# Fitting an antibody to ribosomal protein L33

How does an antibody grip a surface where oily side chains lie among charged ones? This site on 50S ribosomal protein L33 from Nitrosopumilales, formed mainly by a helix and nearby strands, mixes nonpolar and aromatic residues with lysine, arginine and glutamate. A binder has to cover the nonpolar parts while leaving each charge a partner or access to water.

Target sequence: MIIGNVDKDEKRKKFTLEIICSNCKAKVPGRMQTSEKYYGTTSFIKEVAYFKRNYLCGRCRDKKRIAKKRSPTKTTLDK

Starting antibody Fv: VH: DVQLQESGPSLVKPSQTLSLTCSVTGDSITSDFWSWIRKFPGNRLEYMGYVSEEGSTYYNPSLKSRISITRDTSKNQYYLDLNSVTTEDTATYYCANDFNDYWGQGTLVTVSA VL: DIVLTQSPATLSVTPGNSVSLSCRASQSVFPLFHWYQQKSHESPRLLIKFAKTLDSGIPSRFSGSGSGTDFTLSINSVETEDFGMYFCQQLYNPPDTFGGGTKLEIK

A model of the two together, with the target as the first chain:
């Protein structure tokens, strides 16, 4: 999985995260990559934080996609 | 320039529901995660939960059966409901944005018979 | 839950001297880690975000260092307005957790 944009010829930094599905709490191996120049910057650390908070495992992404299809005429109003 | 302000009762009786409002100005509540954090007597801080940009919630497992966080995007407000309170829920309650850059001033809620 | 252990519990210092406050995590927290100041009857004030980044408007005498499990808040030449409580927070794994605090007081 890649954090940020990495150009074709850009050096990559590999790193590991503990990733937890935001819905089912299942732990997922986080084999991550980013550009070497982006790694450790404040923007990078913030992006990692957002990635971890929003992560859905494949099963939970599938459940969300299927639920949308079964309610296509329902408008979810955020009141 | 984001500002957050808690409002609600300062005194709640045991077994009742504690209900608080956070009013947000300077940003839309749909553009960030919004959280509730409380501080007990004796300086212990507890992260209670959040509502996401899309309206999804996370609750601390220690509170999972009692807590509800909701929002009203038309009023730019989000809410805490904590059910079945006891005196151990006496604390100062704070609203805060994601990663806690901005905090409200806090509101002391006392749970007493 | 990730436990944060702050030490010392109380630090007595004469204004003008420098101090360091320690926070140790029970596991690595990938610089997803903040420092706060809280004075009596006030809300927490973010000082250092992501272990090392000074928040906007915070005086340059404050700095953060460390990574992994060991984090340090340093105050160079303590001023009278710096006395109060200091808390660390990890944001790596939910639930977010806070340290028990360090009280910085006048010697």
């Amino acid at each position: 999985m890649i954090i940020g944009n990495v150009d074709k010829d850009e050096k990559r930094k590999k790193f590991t995260l503990e990733i937890i599905c935001s819905n089912c709490k299942a732990k997922v191996p986080g084999r991550m990559q980013t550009s070497e120049k982006y790694y450790g910057t404040t923007s990078f650390i913030k992006e990692v934080a957002y990635f971890k908070r929003n992560y859905l495992c494949g099963r939970c992404r599938d459940k969300k996609r299927i639920a949308k299809k079964r309610s296509p005429t329902k408008t979810t109003l955020d009141k | 320039d984001v500002q957050l302000q808690e409002s609600g009762p300062s005194l709640v009786k045991p077994s009742q529901t504690l209900s608080l409002t956070c009013s947000v100005t300077g940003d839309s509540i749909t553009s960030d995660f919004w959280s509730w954090i409380r501080k007990f007597p004796g300086n212990r801080l507890e992260y209670m939960g959040y509502v996401s940009e899309e309206g999804s919630t996370y609750y601390n497992p220690s509170l999972k059966s009692r807590i509800s966080i909701t929002r009203d995007t038309s009023k730019n407000q989000y809410y805490l409901d904590l059910n079945s309170v006891t005196t151990e829920d006496t604390a100062t309650y704070y609203c805060a944005n994601d990663f806690n850059d901005y905090w409200g001033q806090g509101t002391l809620v006392t749970v007493s018979a | 839950d990730i436990v944060l252990t702050q030490s010392p519990a109380t630090l007595s210092v004469t204004p003008g001297n420098s101090v360091s406050l320690s926070c140790r995590a029970s596991q690595s927290v990938f610089p997803l880690f903040h420092w706060y100041q809280q004075k009596s009857h006030e809300s927490p004030r973010l000082l250092i975000k992501f272990a090392k980044t000074l928040d906007s408007g915070i005086p340059s005498r404050f700095s953060g260092s460390g990574s992994g499990t060991d984090f340090t808040l340093s105050i160079n030449s303590v001023e009278t307005e710096d006395f109060g409580m200091y808390f660390c927070q990890q944001l790596y794994n939910p639930p977010d957790t806070f340290g028990g605090g360090t009280k910085l007081e006048i010697k």

All structures and outcomes here come from computer prediction, and none has been confirmed by experiment. Antibody residues carry H: for the heavy chain or L: for the light, numbered sequentially along each chain; residues without a prefix belong to the target.

In the starting model, the light chain covers the nonpolar patch around Phe44, Ile45 and Val48 and hydrogen-bonds to Glu18, Thr42 and Lys52, while the heavy chain meets the helix around Tyr50 and Arg53. Each candidate is made from, and compared with, the best design so far, initially this one.

## L:L32Q

Would L:L32Q hurt how this binder sticks to the target?

Prediction: Yes, it is expected to hurt badly. L:Leu32, in CDR-L1, rests against Ile45 and Ala49 on the target helix. With glutamine, the antibody cannot be placed reliably, perhaps because a polar amide gives up water here without gaining a hydrogen-bond partner. Leucine stays.

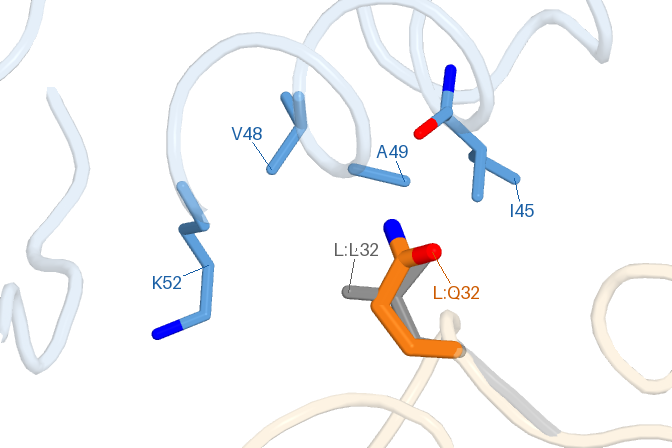
L:L32Q laid onto the earlier pose near Ile45, Val48, Ala49 and Lys52, with the old side chain gray, the new one orange and target residues blue. Only one of the repeated predictions is pictured each time, with dashes for its possible hydrogen bonds; the discussion ignores those that don't recur across predictions.

## H:F99I

Does H:F99I help or hurt?

Prediction: It hurts modelled binding greatly. The ring of H:Phe99, in CDR-H3, lies against Lys46, Ala49, Tyr50 and Arg53. The isoleucine candidate has no dependable pose; a shorter, branched side chain probably cannot span these helical turns as a flat ring does. Phenylalanine is kept.

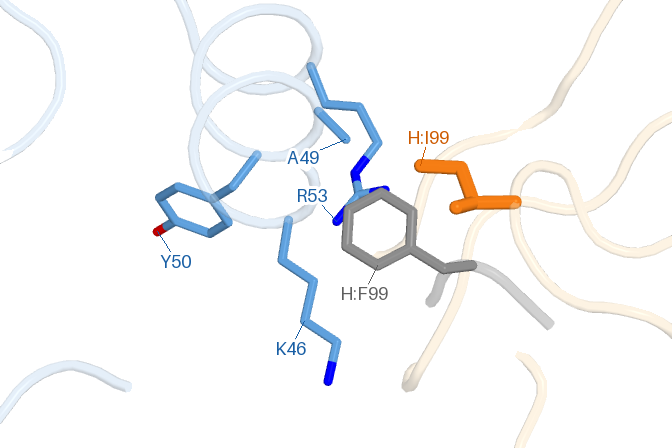
H:F99I beside target Lys46, Ala49, Tyr50 and Arg53.

## L:D96P

How does L:D96P change affinity for the target?

Prediction: It probably leaves it about unchanged. Neither aspartate nor proline at this CDR-L3 position holds a steady contact with the target. Elsewhere, the salt bridge from framework H:Arg71 to Asp78 disappears, suggesting that it contributes little. The substitution is not carried forward.

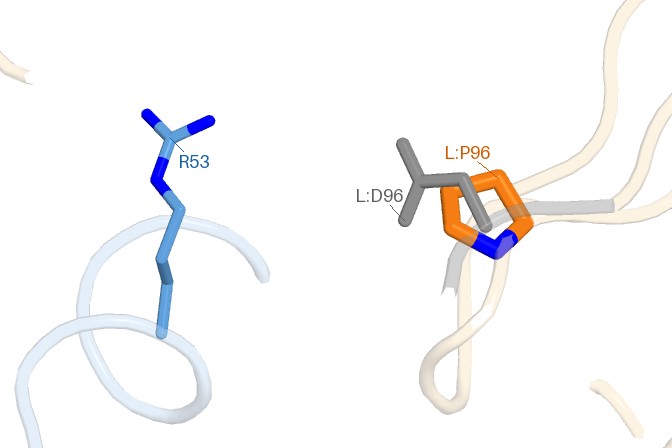
L:D96P shown with target Arg53.

## L:P31Y and L:Y92Q

Would L:P31Y with L:Y92Q weaken the binder's hold?

Prediction: Yes, a large loss is expected. L:Pro31 touches Ile45, while L:Tyr92 lies against Glu18 and Lys52, hydrogen-bonding to the backbone of Glu18 and, through its own backbone, to Lys52. The candidate's placement is uncertain, so crowding at L:31 cannot be separated from the loss of the ring at L:92. Both substitutions are dropped.

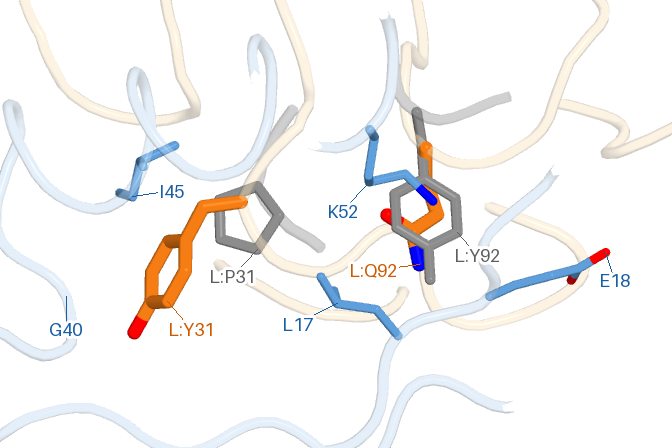
L:P31Y and L:Y92Q with target Leu17, Glu18, Gly40, Ile45 and Lys52.

## H:F99D

Does H:F99D help or hurt?

Prediction: It hurts severely in the model. Aspartate might seem a match for Lys46 and Arg53, but no convincing complex forms. As with isoleucine, the likely cost is the broad ring that covers those residues along with Ala49 and Tyr50. H:Phe99 remains.

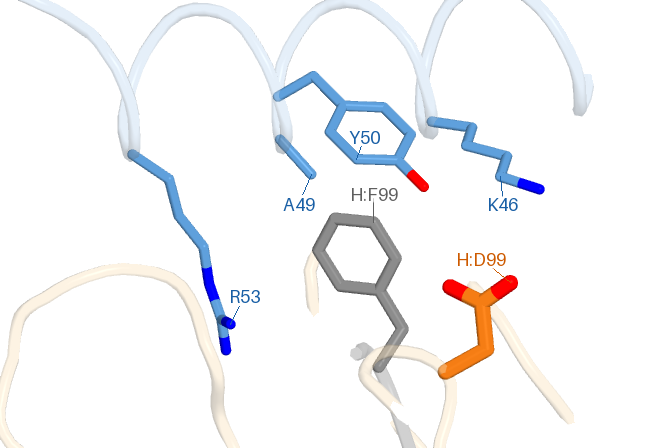
H:F99D laid onto the earlier pose, with target Lys46, Ala49, Tyr50 and Arg53.

## L:F30L

How does L:F30L change affinity for the target?

Prediction: It probably lowers it sharply. L:Phe30, in CDR-L1, bridges strand residues Phe15 and Leu17 and helix residues Phe44 and Val48. Leucine is also nonpolar but may be too small to fill this cluster, and the pose becomes unreliable. The substitution is set aside.

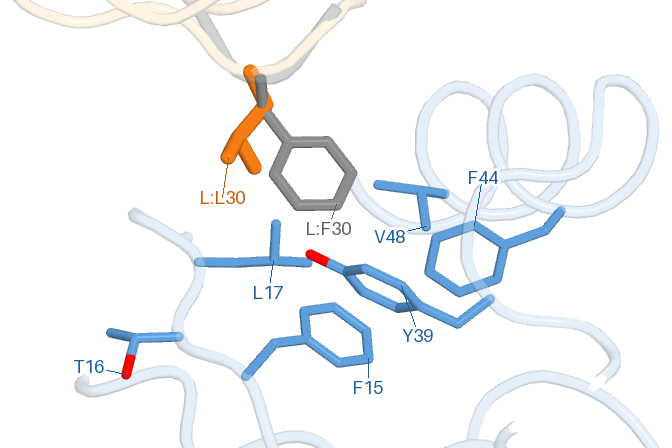
L:F30L laid onto the earlier pose among target Phe15, Leu17, Tyr39, Phe44 and Val48.

## H:Y50L and L:F50L

Would H:Y50L with L:F50L hurt binding?

Prediction: Yes, the computed loss is large. H:Tyr50, in CDR-H2, only grazes Arg53, whereas L:Phe50, in CDR-L2, covers Thr42, Ile45 and Lys46. With two leucines, no trustworthy pose emerges. The light-chain ring has more contact to lose, but neither substitution is tested alone, and neither is kept.

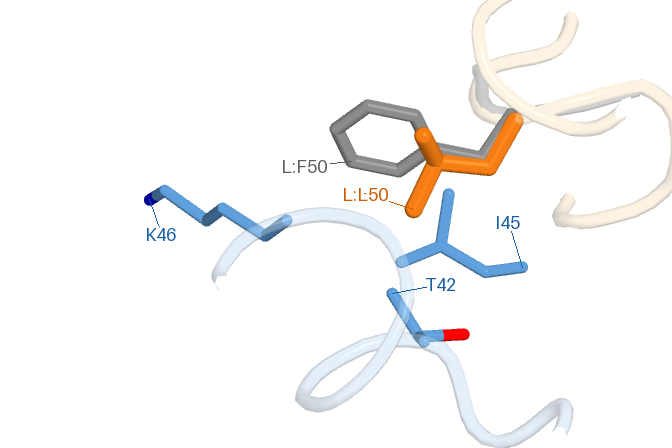
L:F50L laid onto the earlier pose beside target Thr42, Ile45 and Lys46.

## L:L32Y

Does L:L32Y help or hurt?

Prediction: It is expected to hurt. Tyrosine puts a larger, hydroxyl-tipped ring where L:Leu32 meets Ile45 and Ala49, and the new contacts cannot be resolved. Together with the glutamine result, this suggests a space suited to a compact, nonpolar side chain. Leucine stays.

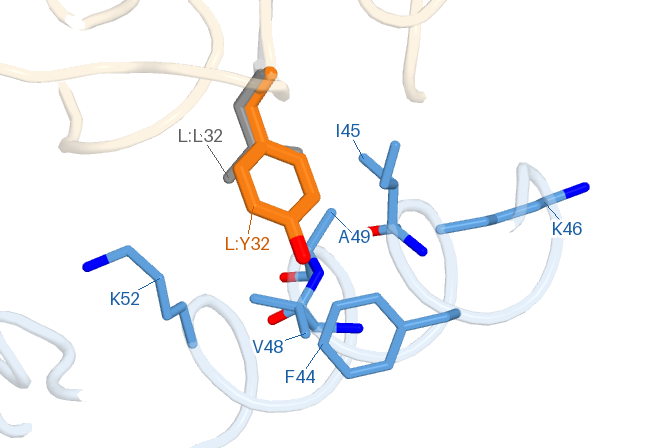
L:L32Y laid onto the earlier pose near target Ile45, Val48, Ala49 and Lys52.

## L:F30M

How does L:F30M change affinity for the target?

Prediction: It probably lowers it a great deal. Methionine, like leucine, yields no settled pose. Its flexible chain offers reach, but the cluster of Phe15, Leu17, Phe44 and Val48 appears to prefer the width and rigidity of a ring. L:Phe30 is retained.

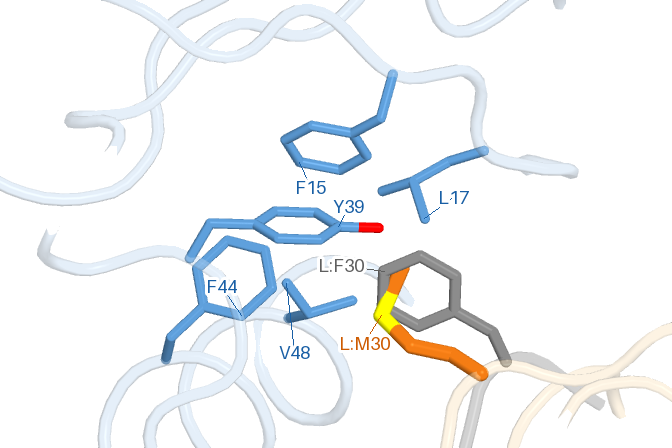
L:F30M among target Phe15, Leu17, Tyr39, Phe44 and Val48.

## L:T53K and L:N93Y

Would L:T53K with L:N93Y loosen the binder's grip?

Prediction: Yes, it is predicted to loosen greatly. L:Thr53 hydrogen-bonds to Thr42, and L:Asn93 to Glu18 and Lys52. Larger replacements may disrupt these close polar fits, though the uncertain structure cannot show which substitution does the damage. Neither is adopted.

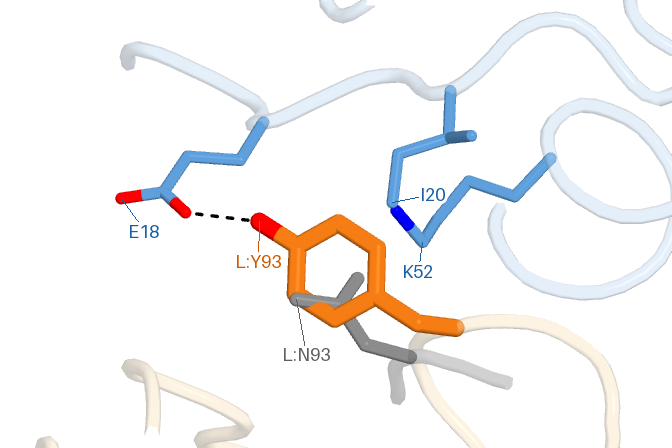
L:N93Y beside target Glu18, Ile20 and Lys52.

## L:P31M

Does L:P31M help or hurt?

Prediction: It helps modelled binding. Proline at this CDR-L1 position touches only Ile45; methionine keeps that contact and reaches Tyr39, which L:Phe30 now meets too. The longer nonpolar chain plausibly widens the buried patch, and the gain comes despite losing the salt bridge between H:Arg71 and Asp78. This becomes the best design so far.

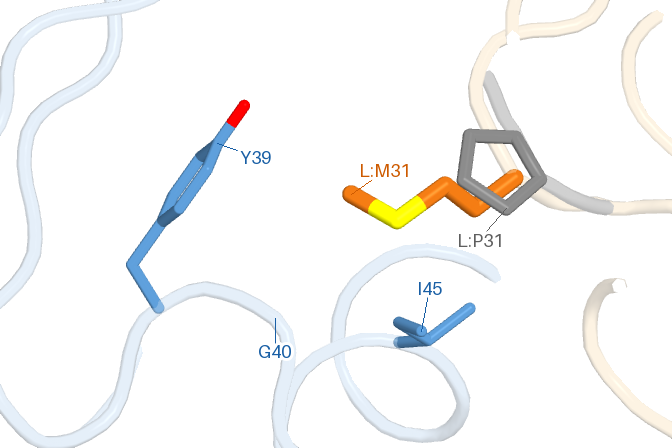
L:P31M with target Tyr39, Gly40 and Ile45.

## H:F33D

How does H:F33D change affinity for the target?

Prediction: It probably lowers it. H:Phe33, in CDR-H1, leans on Arg53. Aspartate does not pair with that arginine: the antibody takes a different pose, with H:Asp33 against Arg31. The ring may help hold the original orientation, and the substitution is discarded.

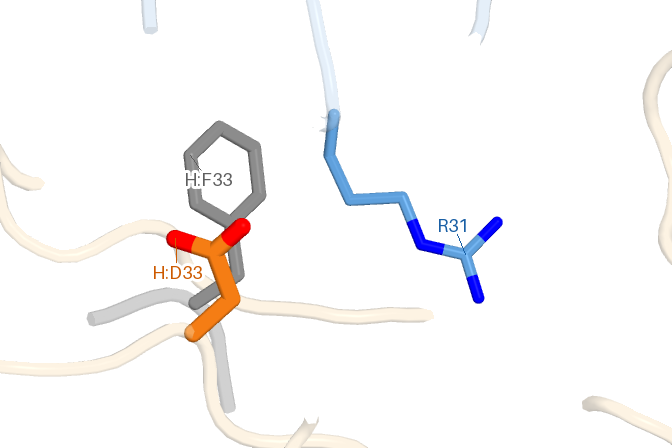
H:F33D near target Arg31, with the old binder laid onto the new pose.

## L:F50W

Would L:F50W hurt how this binder sticks to the target?

Prediction: No, it is actually expected to help. Phenylalanine contacts Thr42, Ile45 and Lys46, while tryptophan contacts Ile45, Lys46 and Ala49. Its larger ring system probably covers this stretch of helix better, even though L:Leu32 loses touch with Ile45. L:F50W joins L:P31M in the best design so far.

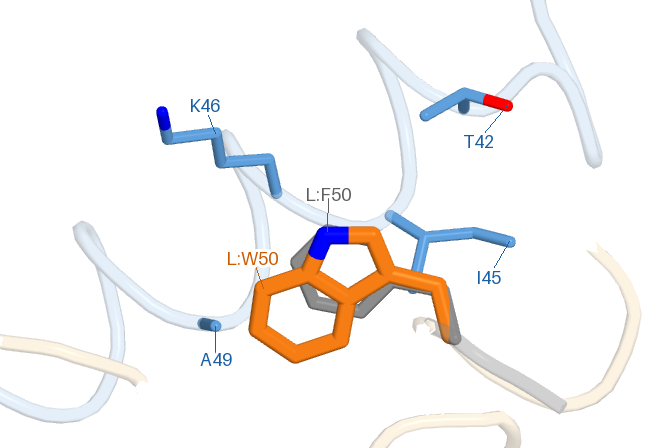
L:F50W beside target Thr42, Ile45, Lys46 and Ala49.

## H:F33Y and H:E53D

Does H:F33Y with H:E53D help or hurt?

Prediction: Neither, as computed binding is about the same. H:Tyr33 stays against Arg53 and adds a hydrogen bond to Asn54, while H:Asp98 gains packing and a hydrogen bond with target Tyr50. However, the shorter H:Asp53 loses the hydrogen bond that glutamate makes to that tyrosine. Gains and losses may cancel, and the pair is not kept.

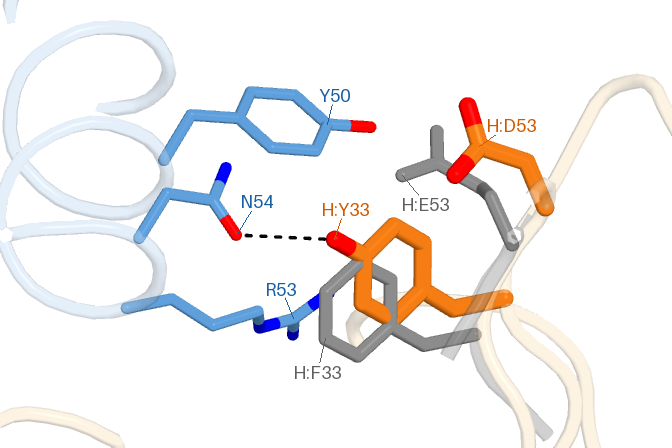
H:F33Y and H:E53D with target Tyr50, Arg53 and Asn54.

## H:F33Y and H:D101G

How does H:F33Y with H:D101G change affinity for the target?

Prediction: It probably raises it. Where phenylalanine meets only Arg53, H:Tyr33 lies against Tyr50, Arg53 and Asn54 and hydrogen-bonds to Asn54. H:Asp32 gains packing and a hydrogen bond with target Tyr50, and H:Asn100 bonds to Lys46. In exchange, H:Asp98 loses its salt bridge to Arg53, and H:Phe99 leaves Lys46.

Position H:101, in CDR-H3, has no steady target contact before or after, so glycine could act by letting the loop settle differently. Neither substitution can be credited alone, and both enter the best design so far.

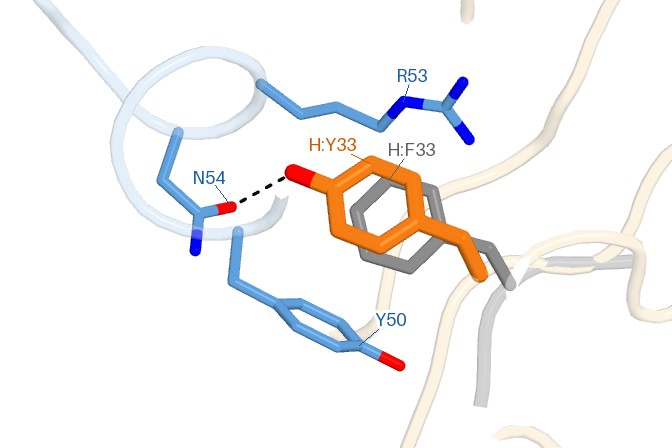
H:F33Y beside target Tyr50, Arg53 and Asn54.

## H:D32E and L:Y92Q

Would H:D32E with L:Y92Q hurt binding?

Prediction: Yes, it is predicted to hurt. H:Glu32 keeps the hydrogen bond to target Tyr50 but loses aspartate's packing there. L:Gln92 retains only the bond from its backbone to Lys52, giving up the Glu18 hydrogen bond and the packing on both residues. Reduced surface contact at either position could explain the decline. Both substitutions are dropped.

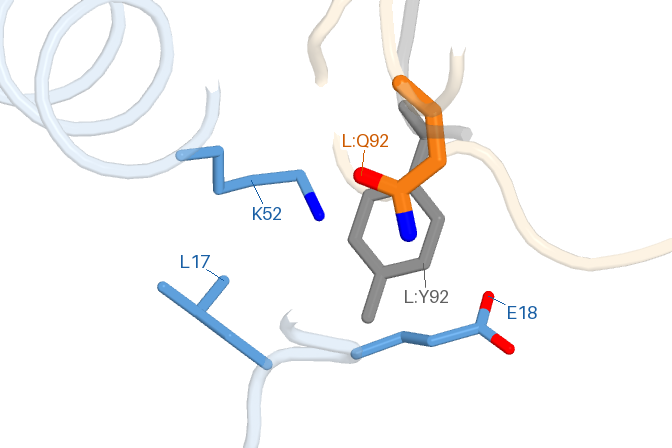
L:Y92Q with target Leu17, Glu18 and Lys52.

## H:F99V and L:M31Y

Does H:F99V with L:M31Y help or hurt?

Prediction: It hurts, with a large computed loss. H:Phe99 covers Ala49, Tyr50 and Arg53, and L:Met31 touches Ile45; the candidate cannot be positioned with confidence. Valine probably shares isoleucine's shortcomings, and a rigid tyrosine may fit poorly at L:31, but their effects are not separable. Neither is retained.

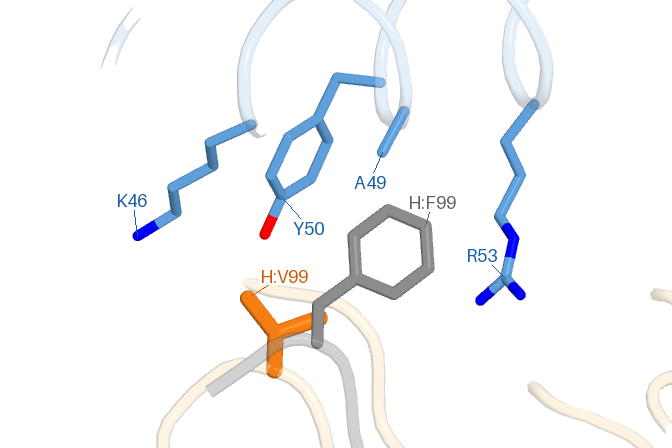
H:F99V laid onto the earlier pose near target Lys46, Ala49, Tyr50 and Arg53.

## H:Y50M and H:F99Q

How does H:Y50M with H:F99Q change affinity for the target?

Prediction: It probably lowers it. H:Tyr50 by now rests on Arg53, a contact methionine does not hold, and H:Gln99 only brushes the helix that phenylalanine covers. H:Asp32 and H:Tyr33 also lose their packing against target Tyr50, and the hydrogen bond from H:Tyr33 to Asn54 goes. Removing both rings seems to loosen the neighbouring loop, and the pair is rejected.

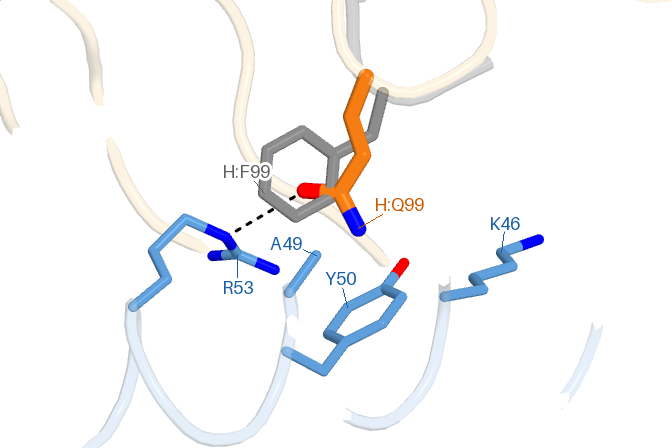
H:F99Q beside target Lys46, Ala49, Tyr50 and Arg53.

## The design with L:P31M, L:F50W, H:F33Y and H:D101G

The best design overall carries these four substitutions. It has a confidently modelled interface and is predicted to bind far better than the start.

Final sequence: VH: DVQLQESGPSLVKPSQTLSLTCSVTGDSITSDYWSWIRKFPGNRLEYMGYVSEEGSTYYNPSLKSRISITRDTSKNQYYLDLNSVTTEDTATYYCANDFNGYWGQGTLVTVSA VL: DIVLTQSPATLSVTPGNSVSLSCRASQSVFMLFHWYQQKSHESPRLLIKWAKTLDSGIPSRFSGSGSGTDFTLSINSVETEDFGMYFCQQLYNPPDTFGGGTKLEIK

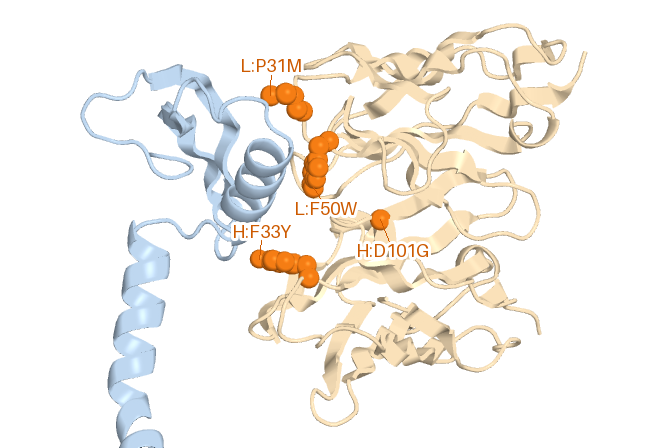
The whole final complex, with the target pale blue, the binder pale orange and side chains that differ from the start as orange spheres.

## What this target wants from a binder

The predictions favor aromatic rings at two anchors: L:Phe30 in the nonpolar cluster between strand and helix, and H:Phe99 across Ala49, Tyr50 and Arg53. Around Ile45 and Ala49, they favor flexible methionine at L:31, compact leucine at L:32 and broad tryptophan at L:50.

At the polar margins, they favor side chains that combine packing with hydrogen bonds: L:Tyr92 at Glu18, H:Asp32 at target Tyr50, and H:Tyr33 at Asn54, accompanied by H:Gly101. They also support keeping the small, polar L:Thr53 and L:Asn93, although all the evidence on these margins comes from paired substitutions.

The predictions argue against replacing either anchor ring with a nonaromatic side chain, even a hydrophobic one, and against a polar or bulky residue at L:32. They also disfavor trading a ring for aspartate merely because Arg53 is close: on this target, a long charged side chain appears to serve as a packing surface too.